# A helical minibinder against a Haloarculaceae acetyltransferase

The binder covers a mixed surface on a GNAT-family acetyltransferase from Haloarculaceae: strands bearing aromatic and charged side chains, bordered by acidic loops and short helical stretches. The binder has 65 residues in three helices, and helix 2 makes most of the contacts.

Target: MIDATIRRFEPADGDAVLALNERAMAAEGTDPEDVPGIDDLRRIESEYLDSGGEFLVADLDGDVVGMGGLTIDDEVAEVFRMRVDPAYQHRGIGSALLDRLEQGARERGATQLLAETARRQQAATEFYPAHGFEERGRRSFGEYELISFEKSL

Starting binder: MSKEEKELYEIVEYLKNLAKSGESKKTVRREKRIFSDVAVDYFERKGLDSDIATELFSEVEELIQ

The two are predicted to dock like this:
């Protein structure tokens, strides 16, 4: 595995997480505060950590190069905001994050782990099956197709 | 209005209707997280005004606070 350390998000990571999200989503050089719909990334403690979930970062020599979040409701956990810095892809960072989130889900009593992603993000649609997820359904919204994945824990 | 801009408004209307339907705040937040990635793609692909997208999503947030 690479030198990145998988660890829990801390408040000092706030700006780095927003910047990573922008890089990974290939958003143009927009002020991170102008990217829509990411209020959860500005409230990671309340939306993930204090709510019984988890939020992990991959720290490489002080740089946040990966992230992933976990929510849990009863026995169903769900993965959100899986991001790996484009410059550090294909080095096992995403797999390491997902393995730790899955472990976190099991420790919290989850019996099911969910993920949902857009089909046009081909890397994501190959990533979850490679980790034992099965497709459970699809839904369309305009030109976008969303694929739901599930894994029994 | 472009096709992509119309689809952005449709996403936001879906989320607003979900928030007004009596769904739990957790459910609405789940859906908002998922569809925010779709909205970013519209923004990047079509150069949509980020202020419009930000304002529309803030309307959803107001309904679930």
């Amino acid at each position: 595995m690479i030198d990145a350390t998988i660890r829990r998000f801390e408040p000092a990571d706030g700006d780095a997480v927003l910047a990573l999200n922008e890089r990974a989503m290939a958003a143009e050089g927009t002020d991170p505060e102008d990217v829509p719909g990411i209020d959860d990334l500005r409230r990671i403690e309340s939306e993930y950590l204090d709510s019984g979930g988890e939020f992990l970062v991959a720290d490489l020599d002080g740089d946040v190069v990966g992230m992933g979040g976990l929510t849990i409701d009863d026995e169903v956990a769900e993965v959100f905001r899986m991001r790996v810095d484009p410059a550090y892809q294909h080095r096992g960072i995403g797999s390491a994050l997902l393995d730790r989130l899955e472990q976190g889900a099991r420790e919290r009593g989850a019996t099911q782990l969910l993920a949902e992603t857009a089909r046009r993000q081909q890397a994501a649609t190959e990533f979850y099956p490679a980790h034992g997820f099965e497709e459970r359904g699809r839904r369309s919204f305009g030109e976008y197709e969303l694929i739901s994945f599930e894994k029994s824990l | 209005m472009s096709k992509e801009e119309k689809e952005l408004y449709e996403i936001v209307e879906y989320l607003k209707n979900l928030a007004k339907s009596g769904e739990s705040k957790k459910t609405v937040r789940r859906e908002k997280r998922i569809f925010s990635d779709v909205a970013v793609d519209y923004f990047e692909r079509k150069g949509l005004d980020s202020d419009i997208a930000t304002e529309l999503f803030s309307e959803v947030e107001e309904l679930i606070q």

Each effect described here comes from a modelled complex, so structures and outcomes alike are computed, not measured. Every variant is built on the current lead and compared with it. Swaps are always in the binder, and target residues are identified as such.

## The far end of helix 2 and its neighbours

Were the starting binder to take on D41→F/E44→A/S50→L, the predicted result would be an improvement in binding. Position 41 trades a salt bridge to target R120 and a hydrogen bond to target Y144 for packing against target M25, E28 and Q121. A44 and, on helix 3, L50 both settle against target T30. Added nonpolar contact may explain the gain, though no swap can claim it alone. This becomes the current lead.

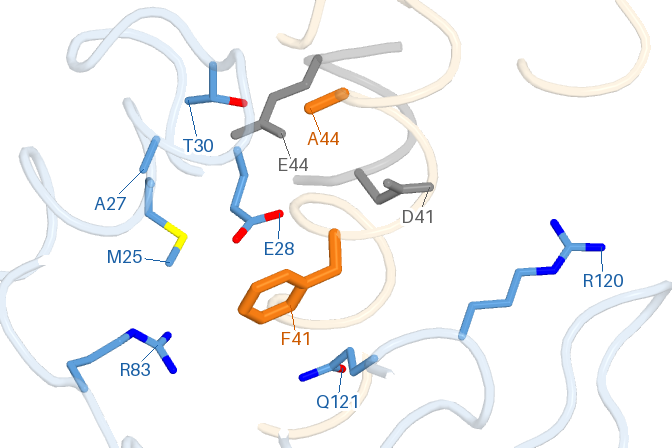
D41→F and E44→A near target M25, T30, R120 and Q121, with old side chains gray, new ones orange and target residues blue. These views use one predicted model apiece and draw its polar contacts as dashes; the description keeps to bonds found in a majority of the models.

After D37→K/V38→G/L50→M, the predicted affinity is far lower. D37 pairs with target R81 and R83, and lysine replaces those salt bridges with a positive charge. Glycine at 38 probably loosens helix 2, while M50 keeps target D34 but loses T30. The lead stands.

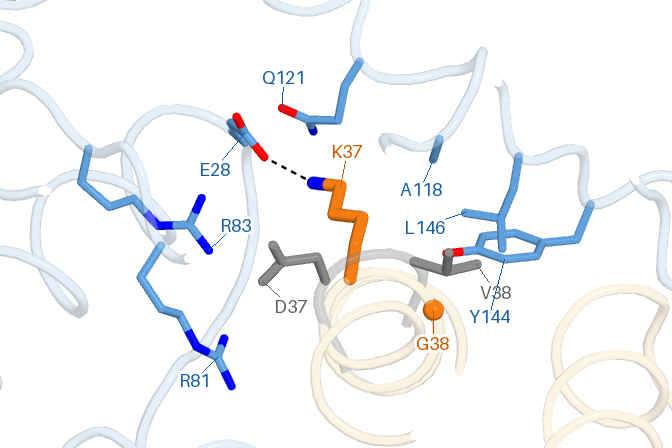
D37→K and V38→G with target R81, R83, A118 and Y144.

The thing to know about E10→I/E13→D/Y42→A is that it leaves the modelled interaction about the same. A42 still touches target Y144 but gives up target R120 and a hydrogen bond to E143. I10 gains packing on target F141, perhaps compensating, and position 13 has no lasting contact either way. The swaps are not kept.

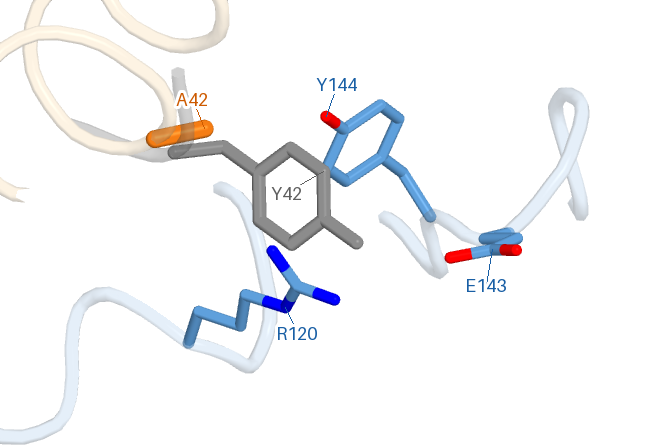
Y42→A beside target R120, E143 and Y144.

## Helix 2 across the target's strands

Against the current lead, R29→P/A44→G likely loses on predicted binding. The salt bridge from R29 to target E47 disappears, as does the packing of A44 on target T30. Proline and glycine are also poor helix formers, so the backbone may suffer too.

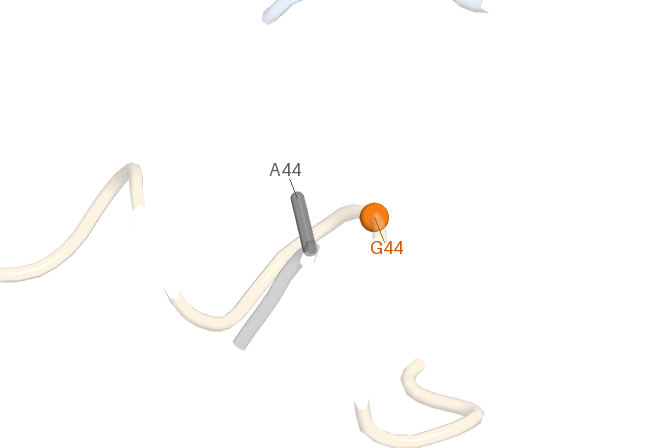
A44→G, with the old binder laid onto the new pose and no target residue close enough to draw.

With E7→R/R30→E/Y42→L, the binder is expected to bind less tightly. R30 forms salt bridges with target E78 and E116; glutamate loses both and faces E78 with a like charge, a plausible cause. R7 gains a salt bridge to target E143, while L42 retains only its contact with target Y144.

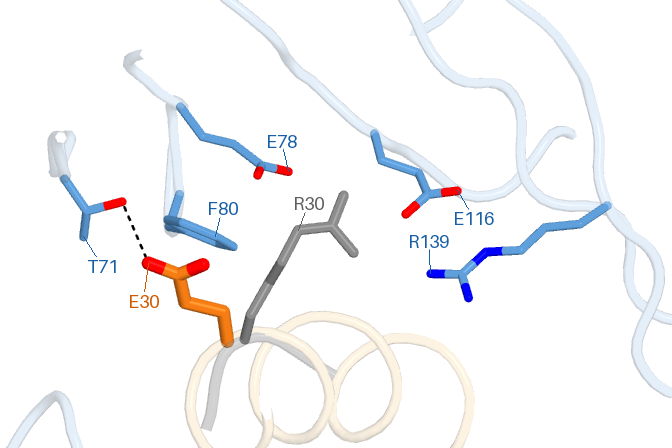
R30→E among target T71, E78, F80 and E116.

Were the binder to take on I34→R/F41→E/Y42→F, the modelled result would be a loss of binding. I34 lies against target F80, E116 and L146. Arginine there pairs with target E78 but comes close to the positive R136 and R139. E41 restores a salt bridge to target R120, and F42 loses the hydrogen bond to target E143. The whole pose shifts, making blame hard to assign.

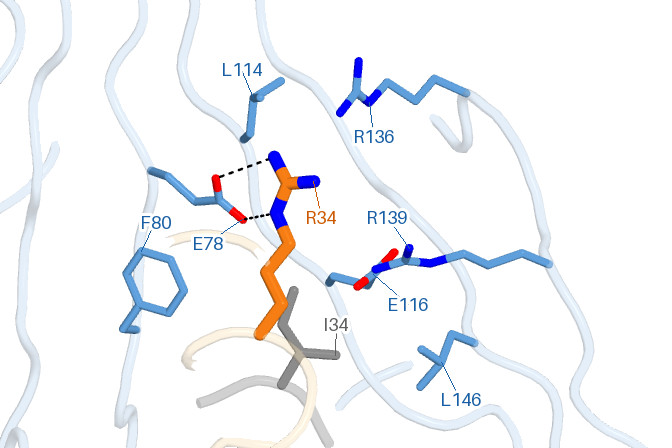
I34→R with target E78, F80, R136 and R139.

After K3→E/R30→T, the computed affinity is lower. Position 3 loses its salt bridge to target E143, and threonine at 30 only grazes target E78 and F80. Both replacements of R30 accompany a decline, suggesting that this acidic patch suits a long, positive side chain. The lead is unchanged.

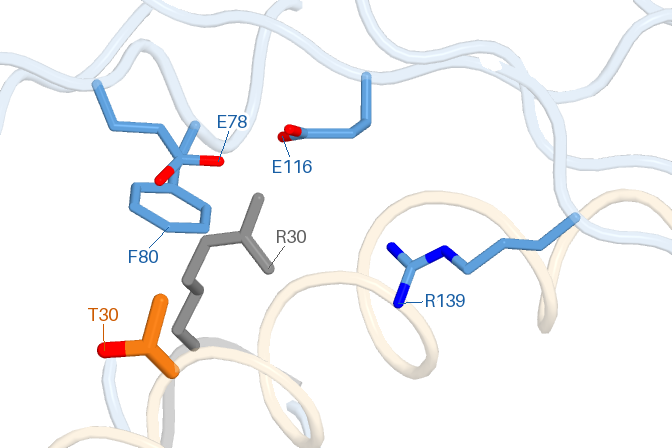
R30→T facing target E78, F80 and E116.

## Helix 1 and the middle of helix 2

The thing to know about E7→R/D37→E is that it leaves predicted binding roughly where it was. E37 preserves the salt bridges to target R81 and R83, so charge appears to matter more than length here. R7 turns repulsion from target E143 into a salt bridge but loses contact with target Y144. Neither swap is carried forward.

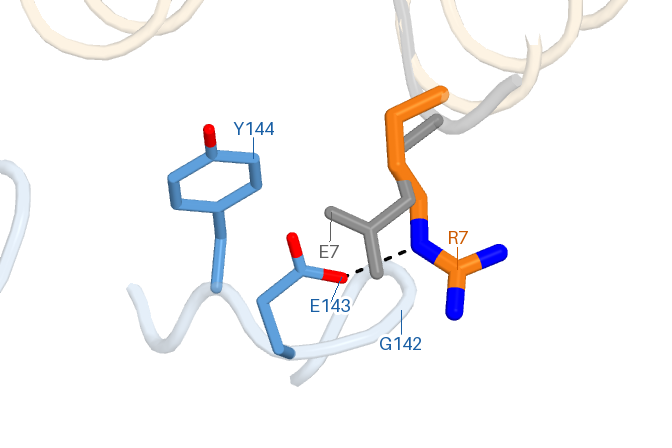
E7→R beside target G142, E143 and Y144.

Against the current lead, E10→W/I11→M/R33→Y likely loses in modelled affinity. W10 and M11 both rest on target F141. Y33 still packs against target D40 and F80 and hydrogen-bonds to E47, but it cannot reproduce arginine's salt bridges to that acidic pair, and contact with target Y48 goes too. Those losses may account for the decline.

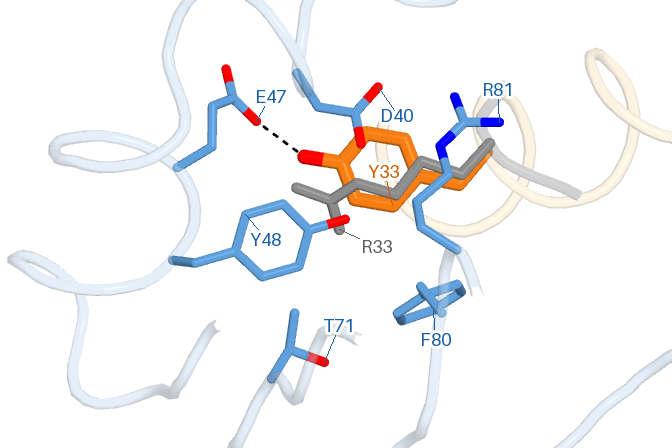
R33→Y among target D40, E47, Y48 and F80.

With E7→S/V40→T, the binder is expected to bind more tightly. Serine removes a negative charge beside target E143 and hydrogen-bonds to that residue's backbone. The binder's E4 and E10 also gain hydrogen bonds along this stretch, suggesting that a small side chain lets helix 1 seat better. T40 keeps target M25 but loses P36. The pair cannot be separated, and both enter the current lead.

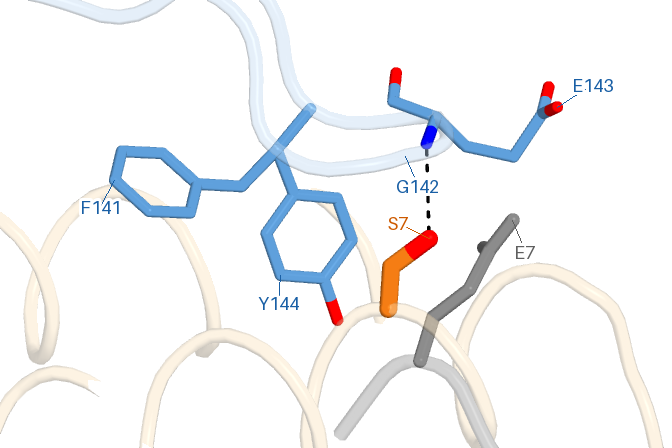
E7→S against target F141, G142, E143 and Y144.

## Along helix 2 and into helix 3

Were the binder to take on Y42→Q/R45→T/L50→V, the predicted result would be a large loss of binding. Q42 still touches target R120 and Y144 but drops the hydrogen bond to the backbone of target E145. T45 loses a salt bridge to target E28, and V50 no longer reaches target T30. These losses may add up, since shrinking Y42 was tolerated in an earlier combination.

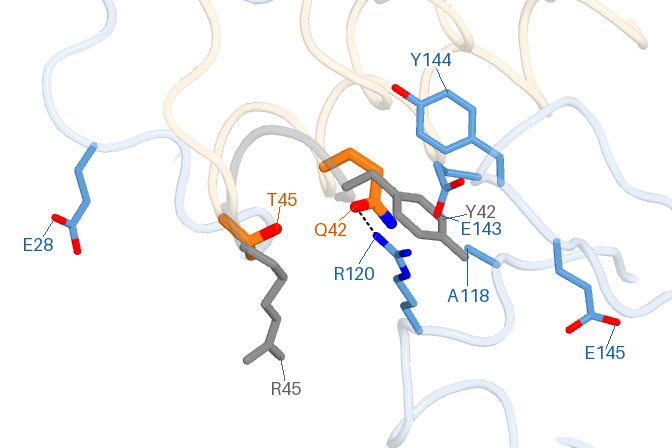
Y42→Q and R45→T near target E28, R120, Y144 and E145.

After E10→F/R33→Y/A39→W, the computed affinity is far lower. Tyrosine again forfeits the salt bridges to target D40 and E47. F10 exchanges a hydrogen bond to the backbone of target G142 for packing, and W39 lands on target P36. The binder's E4 also loses target Y144, so the bulky rings may be displacing helix 1. The lead stays.

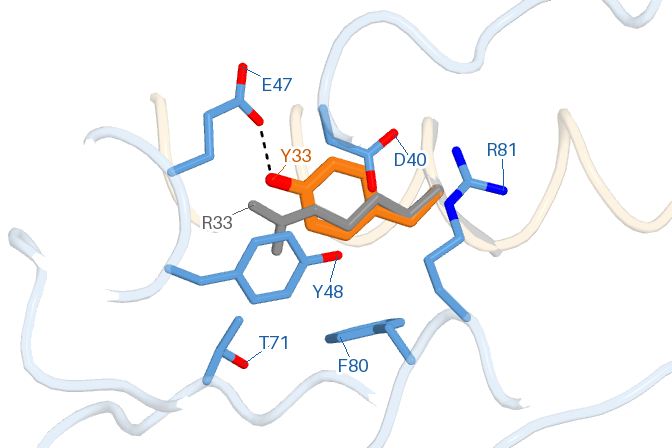
R33→Y with target D40, E47, Y48 and F80.

The thing to know about Y14→F/K26→R/F35→L is that it strengthens the predicted interaction. All three are conservative: F14 stays on target F141, R26 keeps the salt bridge to target D73, and L35 holds target F141 and L146 while releasing R139. The binder's S7 gains a hydrogen bond to the backbone of target F141, but the contacts do not clearly explain the improvement. This becomes the current lead.

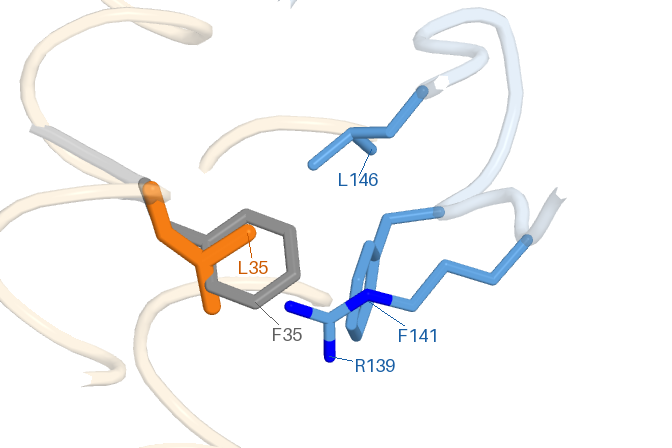
F35→L beside target R139, F141 and L146.

Against the current lead, R45→A/I64→L likely ties on predicted binding. In this lead R45 merely sits near the like-charged target R120, and alanine makes no stable contact. Position 64 stays clear of the target. Neither swap is kept.

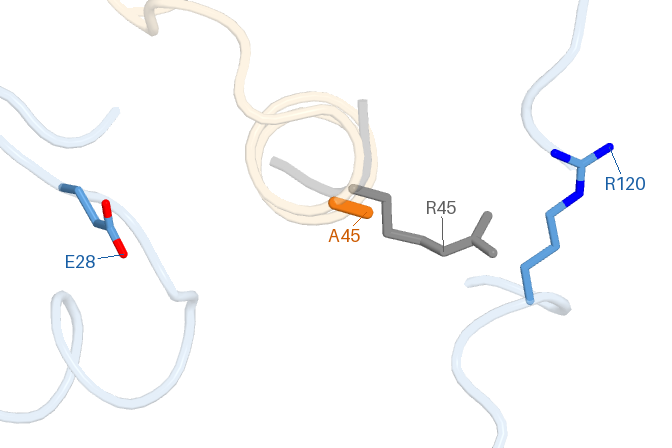
R45→A near target E28 and R120.

With T54→A/S58→K, the binder is expected to bind about as tightly. T54 only brushes the target's D34–P36 loop, whereas alanine packs on target P36. Position 58 has no lasting contact before or after. This side of helix 3 seems tolerant, and the lead stands.

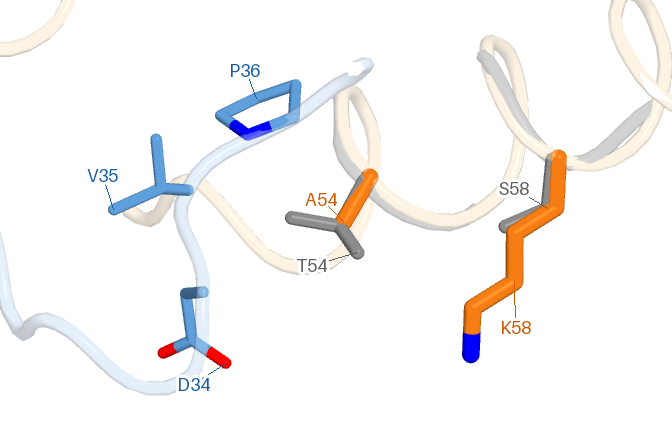
T54→A and S58→K near target D34, V35 and P36.

Were the binder to take on L8→P/A39→K/F41→S, the predicted result would be a large loss of binding. No reliable binding arrangement emerges, so the new contacts are unknown. Proline may disrupt helix 1, serine removes the ring lying against target A118, R120 and Q121, and lysine adds bulk and charge where alanine skimmed target Y144. The swaps are dropped.

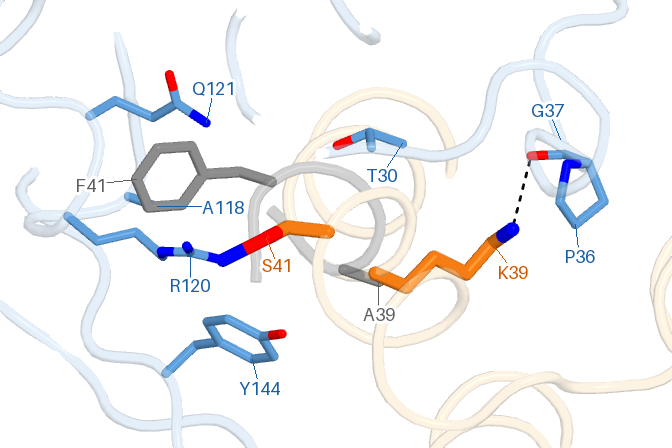
F41→S and A39→K with target A118, R120, Q121 and Y144.

## The interface as a whole

The best design overall carries E7→S/Y14→F/K26→R/F35→L/V40→T/D41→F/E44→A/S50→L. It is predicted to bind far better than the starting binder, and its interface is modelled with confidence.

Final binder: MSKEEKSLYEIVEFLKNLAKSGESKRTVRREKRILSDVATFYFARKGLDLDIATELFSEVEELIQ

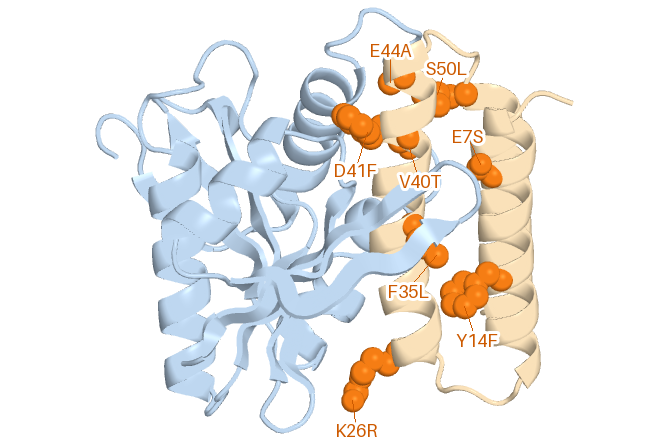
The whole final complex, with the target pale blue, the binder pale orange and side chains that differ from the start as orange spheres.

Because the swaps come in groups, each positional preference is an inference. The predictions favor matched charges along helix 2: arginine at 30 for target E78 and E116, arginine at 33 for target D40 and E47, and an acid at 37 for target R81 and R83. Basic residues at 26 and 29 meet target D73 and E47.

Around these, the predictions favor nonpolar packing: I34 on target F80, positions 11, 14 and 35 around target F141, F41 against target A118, R120 and Q121, and leucine at 50. A small polar residue at 7 suits the target's F141–Y144 turn, while 13, 58 and 64 appear flexible in what they accept. They disfavor reversing or removing the paired charges, introducing proline or glycine into the helices, and placing bulky side chains at 39.